Shaping a nanobody against a Gemmobacter monooxygenase

A lone aspartate sits in a loop at this site on the antibiotic biosynthesis monooxygenase from Gemmobacter, amid largely nonpolar helix and strand residues. The binder is a nanobody, numbered sequentially along its chain. All structures and binding effects described here come from computer prediction, not from experiment.

Target: MRQTLSTPVAIAEIVQFHLVEGTQTAQFLAAAKGSAALVKAQPGFLARHLMQGEDGSWTDLVLWADLTAARTAATAVVKDPAFAPFMALIDGASVRMRHDRVIWSLAD

Starting nanobody: QVQLVESGGGLVQAGGSLRLSCAASGSIRSAVFLGWYRQAPGKQRELVAAIVYKDLIIYADSVKGRFTLSRDNAKNTVYLQMNSLKPEDTAVYYCNVIRGLEYWGQGTQVTVSS

Structure prediction before any mutation:
């Protein structure tokens, strides 16, 4: 009898981008915080970190319970009015998006 | 400012096909959102399909496998290929683009007869 050991593998959704020219950091942070409740409410949400790079880029890192959760959440949030102000400040051509399996974690 | 002009709507028999076009007056290359919504009489406007960020394509469940969204950056145009059309696809279809600001087209009527 075949037995499949199924362990959920968390997914890191990594979205790297530059802001629309002229966008202030405080303006972008406010828009990102405006999306927080929406993103946190999505099934499978684990954590979110918005990071500013040394090169002026930004990374929105969201941890999801699995890839299905990440993809379902993307559909839900992009059509919600609470997400639009955040998206509007992102230069779409600059975006690089990936989903990585979280193989190992260490935290306190 | 970006102006959006939809075209390609019309009357078609169930099972038929239509291709909607949305021509933008400016570059769509940097747009974070390029998509189509539709609204039937007495119903709320709903998302049909969108290209988000650069390459993430999202479809409403009701249209998956039948509709295909594409873009041509050189022509500043977004396309919605609609195959296997059903009467419930009857609606006004609106082009929507987010690039710094949110822009909407005037809409194009799609009517699918049974």
């Amino acid at each position: 009898m075949r037995q499949t050991l199924s362990t959920p593998v968390a997914i890191a959704e990594i979205v790297q981008f530059h802001l629309v020219e002229g966008t202030q950091t405080a303006q972008f942070l406010a828009a990102a915080k405006g999306s927080a409740a929406l993103v946190k409410a999505q099934p499978g949400f684990l954590a979110r970190h918005l990071m500013q790079g040394e090169d002026g880029s930004w990374t929105d890192l969201v941890l999801w319970a699995d890839l299905t959760a990440a993809r379902t959440a993307a559909t839900a949030v992009v059509k919600d009015p609470a997400f639009a102000p955040f998206m509007a400040l992102i230069d779409g051509a600059s975006v690089r998006m990936r989903h990585d399996r979280v193989i190992w974690s260490l935290a306190d | 400012q970006v102006q959006l002009v939809e075209s390609g709507g019309g009357l078609v028999q169930a099972g038929g096909s239509l291709r909607l076009s949305c021509a933008a007056s400016g570059s769509i290359r940097s747009a974070v959102f390029l998509g189509w919504y539709r609204q039937a009489p007495g119903k709320q406007r709903e998302l049909v399909a969108a290209i988000v960020y650069k390459d993430l394509i999202i479809y409403a469940d009701s249209v998956k496998g039948r509709f295909t969204l594409s873009r041509d950056n050189a022509k500043n145009t977004v396309y919605l290929q609609m195959n296997s059309l059903k009467p419930e696809d009857t609606a006004v279809y609106y082009c929507n683009v987010i690039r710094g600001l949110e822009y909407w087209g005037q809409g194009t009527q799609v009517t699918v007869s049974s």

At the outset, the binder's CDR1 meets target M87, I90 and G92. CDR2 lies against T75, V78, V15, V95 and M97, CDR3 reaches A88, and framework L47 rests on K79. Each step mutates the parent, the best design so far, and is judged against it.

Step 1. What does V52Q do in CDR2?

Result: a large predicted loss. Valine rests against target V78. Glutamine keeps that contact and reaches M87, while binder F33 also meets V78. Despite the added contacts, a polar amide is probably a poor match for these greasy neighbours. V52 stays.

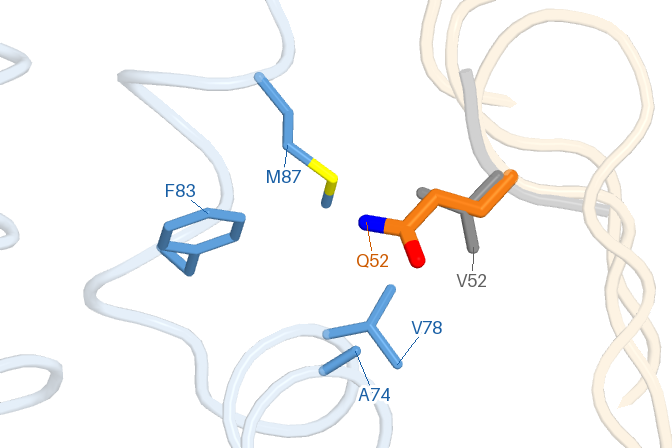
V52Q beside target A74, V78, F83 and M87, with the old side chain gray, the new one orange and target residues blue. Dashes in these pictures mark polar contacts in a single prediction; the text goes by what most predictions agree on, which may be fewer bonds.

Step 2. How does G100V in CDR3 fare?

Result: the modelled interaction gets much weaker. Glycine only grazes target A88, and the valine variant has no reliable placement. The loop may need glycine's small size or backbone freedom, so it is retained.

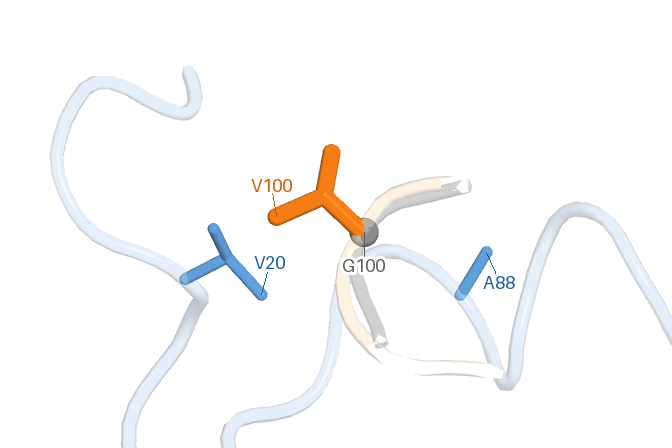
G100V overlaid on the parent's pose, near target V20 and A88.

Step 3. What follows from S30R in CDR1?

Result: a predicted gain. Serine makes a backbone-to-backbone hydrogen bond with target G92. Arginine preserves it, lies against D91 and forms a salt bridge with that aspartate. The charge pairing plausibly explains the gain, and this design becomes the parent.

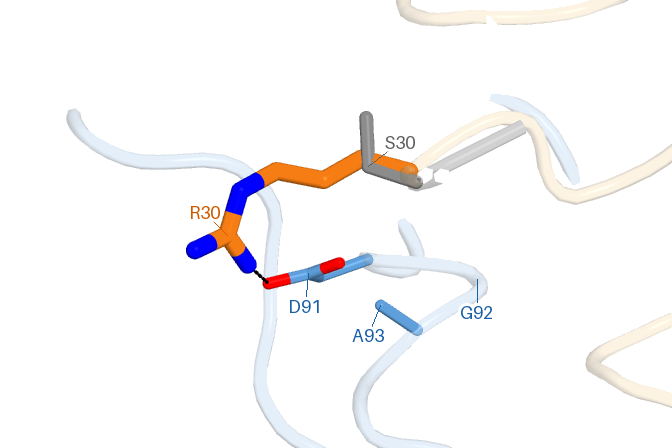
S30R with target D91, G92 and A93.

Step 4. What happens with I58Q in CDR2?

Result: predicted binding falls sharply. Isoleucine covers T75 and V78 on a target helix, whereas the glutamine variant cannot be positioned with confidence. This patch seems to prefer a nonpolar partner, and I58 remains.

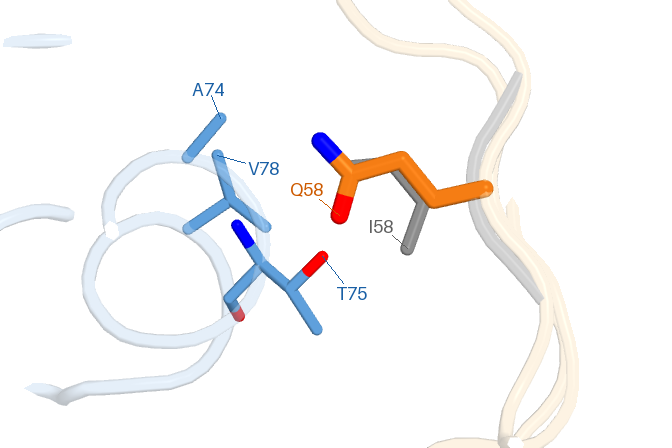
I58Q superimposed on the parent's pose, beside target A74, T75 and V78.

Step 5. And Y53N, in the same loop?

Result: a large predicted loss. The tyrosine ring spans target V15, V95 and M97. With asparagine, no dependable pose emerges, probably because a short polar side chain cannot cover that hydrophobic surface. Tyrosine is kept.

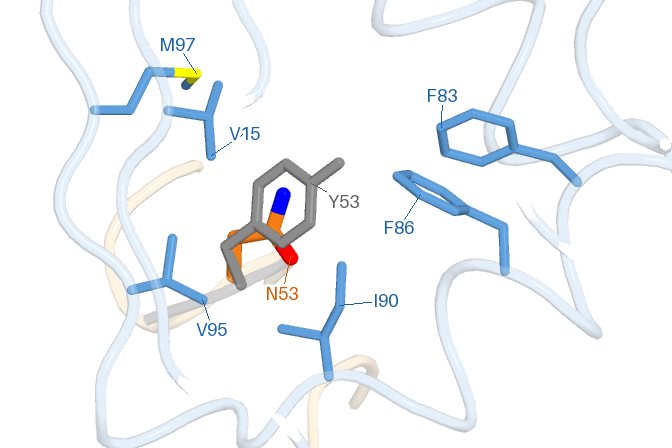
Y53N with target V15, F83, F86, I90, V95 and M97.

Step 6. How do R30S and I58V behave together?

Result: the modelled interaction gets weaker. Serine keeps the G92 backbone bond but gives up both the contact and the salt bridge with target D91. Valine only skims T75 and V78. Step 3 suggests that losing arginine contributes, but this pair cannot reveal valine's share. Neither mutation is adopted.

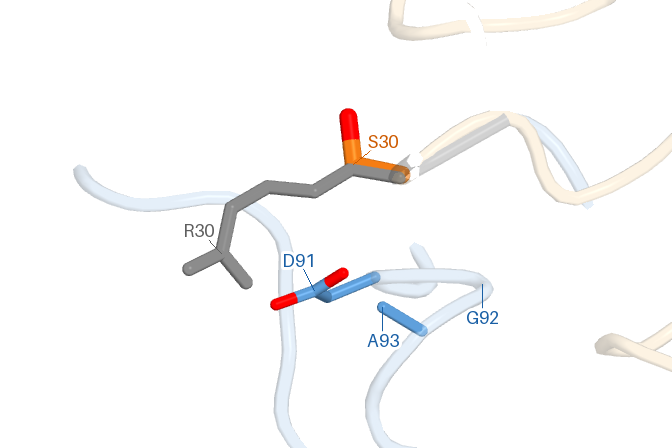
The R30S mutation of this pair, near target D91, G92 and A93.

Step 7. What does L101A do in CDR3?

Result: a predicted gain. Neither leucine nor alanine makes lasting contact with the target, so the contacts do not explain it. An effect on the loop's shape is possible. A101 joins R30 in the parent.

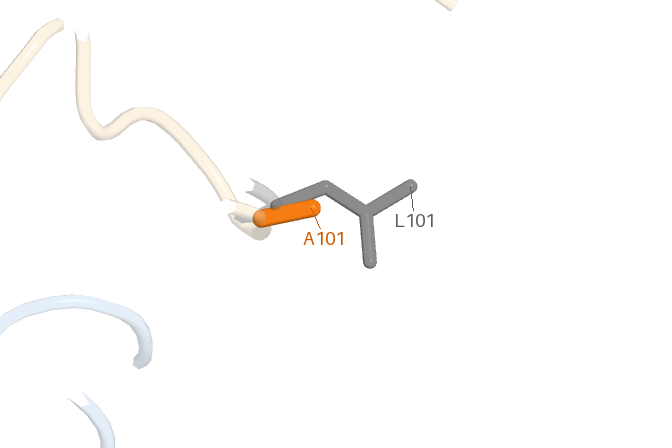
L101A, with no target residue near enough to draw.

Step 8. What comes of R30T in CDR1?

Result: a predicted loss. Threonine still touches target D91 and holds the G92 backbone bond, and binder Y53 picks up M97. The salt bridge is gone, however, which suggests that touching the aspartate is worth less than pairing with its charge. R30 stays.

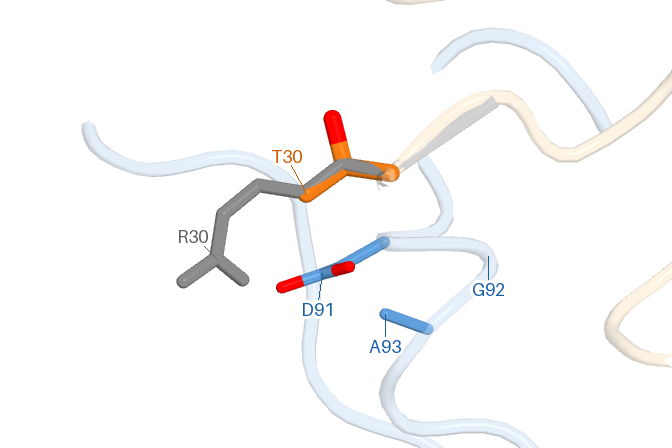
R30T beside target D91, G92 and A93.

Step 9. How does I58V fare alone?

Result: predicted binding is essentially unchanged. Isoleucine rests on target T75 in this parent, while the shorter valine brushes T75 and V78. Set beside I58Q, this suggests that nonpolar character matters more than exact length. It also points to R30S as the likely cost in step 6. The parent keeps I58.

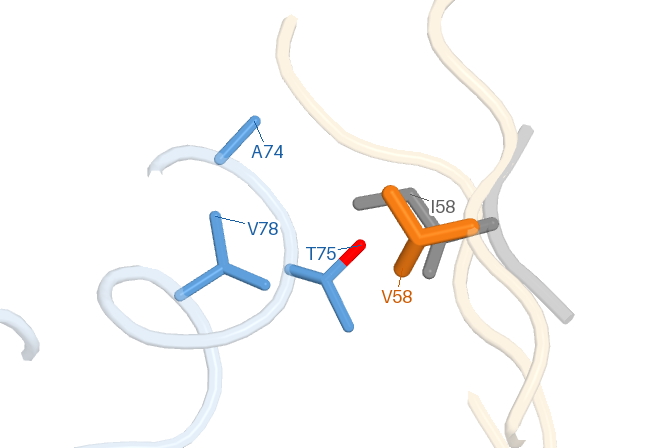
I58V with target A74, T75 and V78.

Step 10. What about R29F in CDR1?

Result: no appreciable predicted change. Arginine and phenylalanine both lie against target A93. Since such different side chains serve equally, this contact appears undemanding. R29 is left in place.

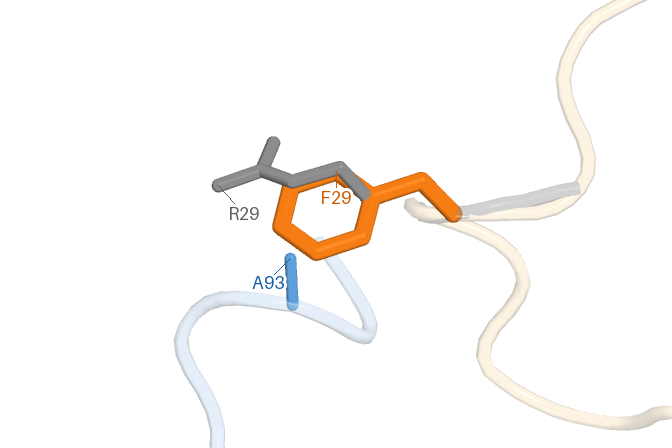
R29F next to target A93.

Step 11. What does I98L do in CDR3?

Result: the modelled interaction gets weaker. Isoleucine contacts target A88. Leucine reaches A84 and M87 as well, and binder Y53 gains M97. These added contacts do not account for the loss, though isoleucine's branching near the backbone may suit the loop better. I98 is retained.

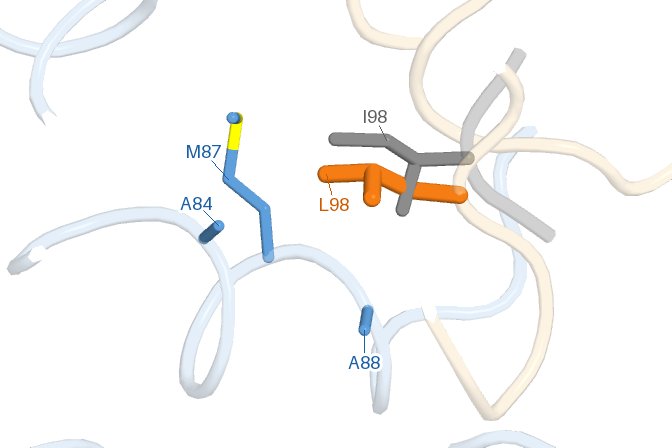
I98L against target A84, M87 and A88.

Step 12. How does R30W in CDR1 turn out?

Result: a large predicted loss. Tryptophan keeps the backbone bond to target G92 but leaves D91 and settles against A93. Like serine and threonine, it offers no salt bridge, and its bulk may add a further penalty. Arginine remains.

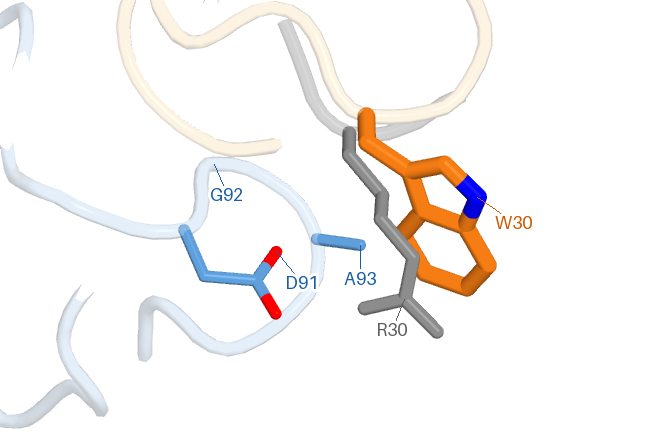
R30W near target D91, G92 and A93.

Step 13. What happens when V32A in CDR1 is combined with K54R in CDR2?

Result: a predicted gain. Valine touches target M87, I90 and G92, whereas alanine touches only M87. Lysine merely grazes G92, A93 and V95. Arginine at that position makes a backbone-to-backbone hydrogen bond with G92 and another hydrogen bond to the V95 backbone, although it comes near the like charge of target R96. Binder Y53 trades V15 for M97, and I98 gains A84. This step cannot divide the credit, and both mutations enter the parent.

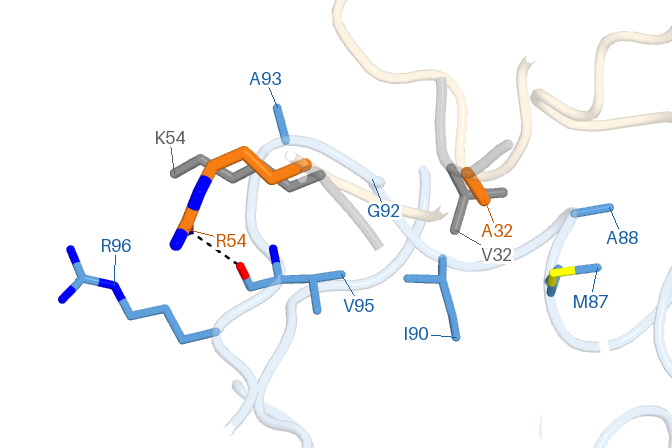
V32A and K54R with target M87, A88, I90, G92, A93, V95 and R96.

Step 14. What does A32V do with R54 in place?

Result: a predicted loss. Valine regains target I90 and G92, but binder R54 loses its G92 bond, and Y53 leaves I90 and M97 for V15. Alanine therefore helps in this setting, perhaps by leaving room for CDR2 to settle against the target. A32 stays.

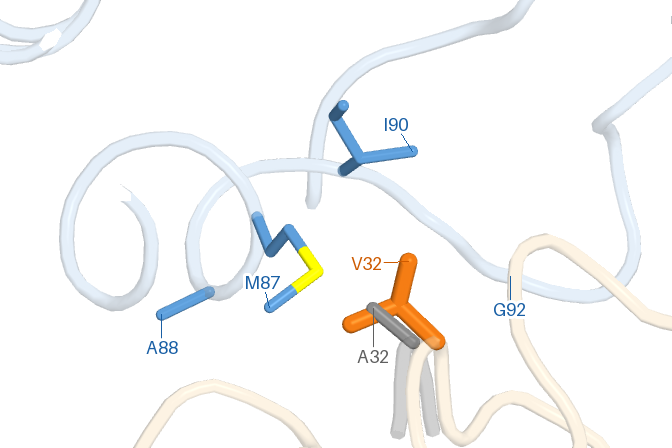
A32V beside target M87, A88, I90 and G92.

Step 15. What follows from Y53R in CDR2?

Result: the modelled interaction gets far weaker. Tyrosine covers target I90, V95 and M97, while arginine holds only V95. Binder R54 also loses its G92 bond and now touches A93. Together with Y53N, this suggests the patch needs a broad hydrophobic face, which length alone does not supply. Y53 is kept.

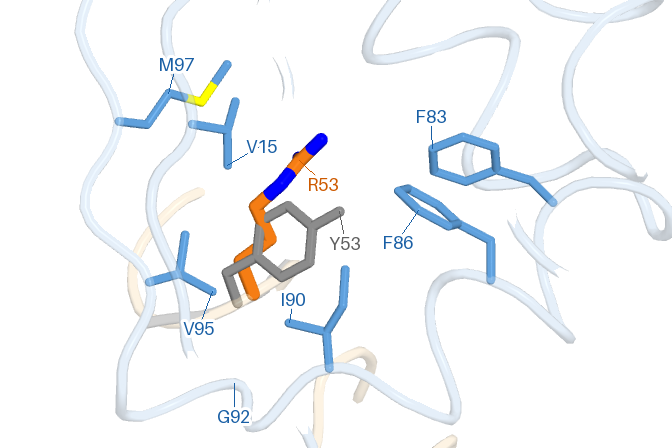
Y53R among target V15, F83, F86, I90, G92, V95 and M97.

Step 16. How does R54F in CDR2 fare?

Result: predicted binding weakens. Phenylalanine rests on target A93 and removes the like-charge approach to R96, while binder Y53 gains M87. But the hydrogen bonds to G92 and V95 both disappear, and they seem to outweigh any repulsion. R54 remains.

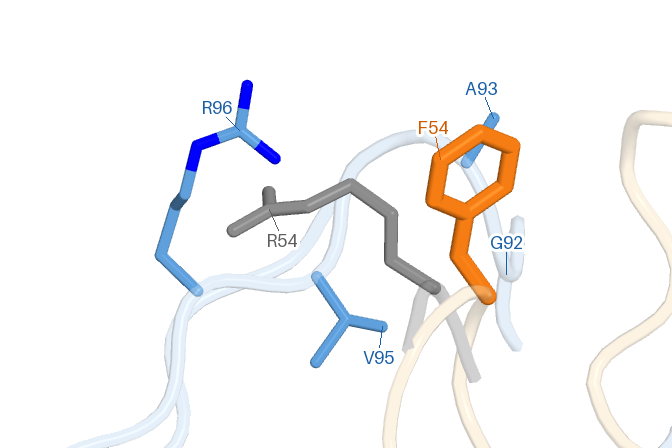
R54F with target G92, A93, V95 and R96.

Step 17. What do A32N in CDR1 and I98W in CDR3 do together?

Result: a large predicted loss. In the parent, both positions touch target M87, and I98 also meets A84 and A88. The variant yields no trustworthy pose. Two larger side chains may crowd this helix, but neither can be singled out. The parent is unchanged.

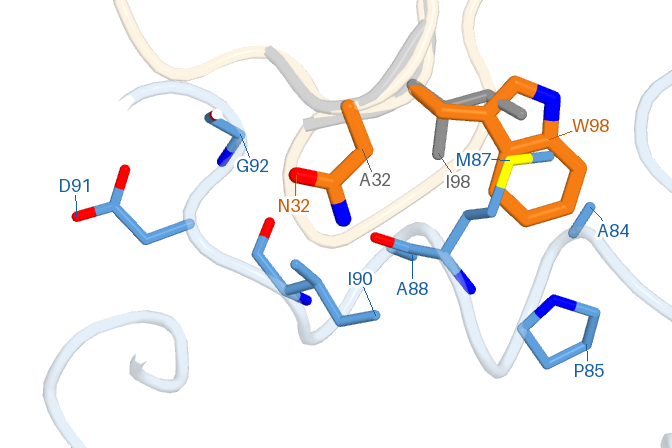
A32N and I98W overlaid on the parent's pose, near target A84, P85, M87, A88, I90, D91 and G92.

The best design overall comes from step 13 and carries S30R, V32A, K54R and L101A. It shows a large predicted gain over the start, with a confidently modelled interface.

Final nanobody: QVQLVESGGGLVQAGGSLRLSCAASGSIRRAAFLGWYRQAPGKQRELVAAIVYRDLIIYADSVKGRFTLSRDNAKNTVYLQMNSLKPEDTAVYYCNVIRGAEYWGQGTQVTVSS

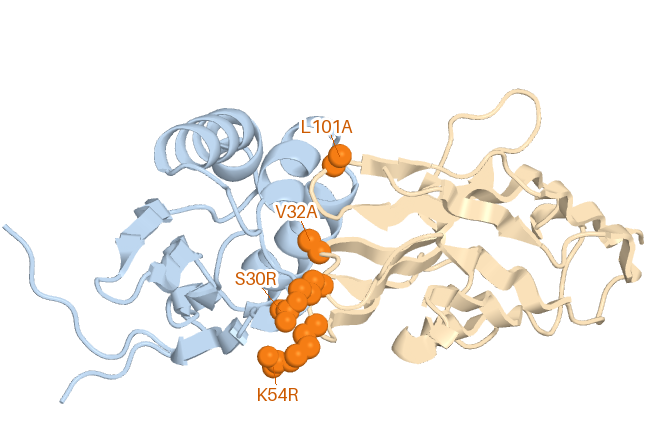
The final complex, with the target pale blue, the binder pale orange and side chains that differ from the start as orange spheres.

Against this target, the predictions favor a nonpolar centre with specific polar contacts beside it. Binder Y53 supplies an aromatic face for target I90, V95 and M97. Binder F33, V52 and I58 cover the helical surface at T75, V78 and M87, with valine tolerated at 58, and L47 rests on K79. I98 lies along target A84, M87 and A88, while G100 makes a backbone hydrogen bond with A88.

Around the target's D91 loop, the predictions favor arginine at binder position 30 for the salt bridge, and arginine over phenylalanine at 54 for hydrogen bonds to the G92 and V95 backbone. Small residues are preferred at binder positions 32, 100 and 101, while 29 accepts either arginine or phenylalanine. They argue against glutamine at 52 or 58, asparagine or arginine at 53, leucine at 98 and neutral replacements at 30. Extra contacts alone are no sign of stronger predicted binding.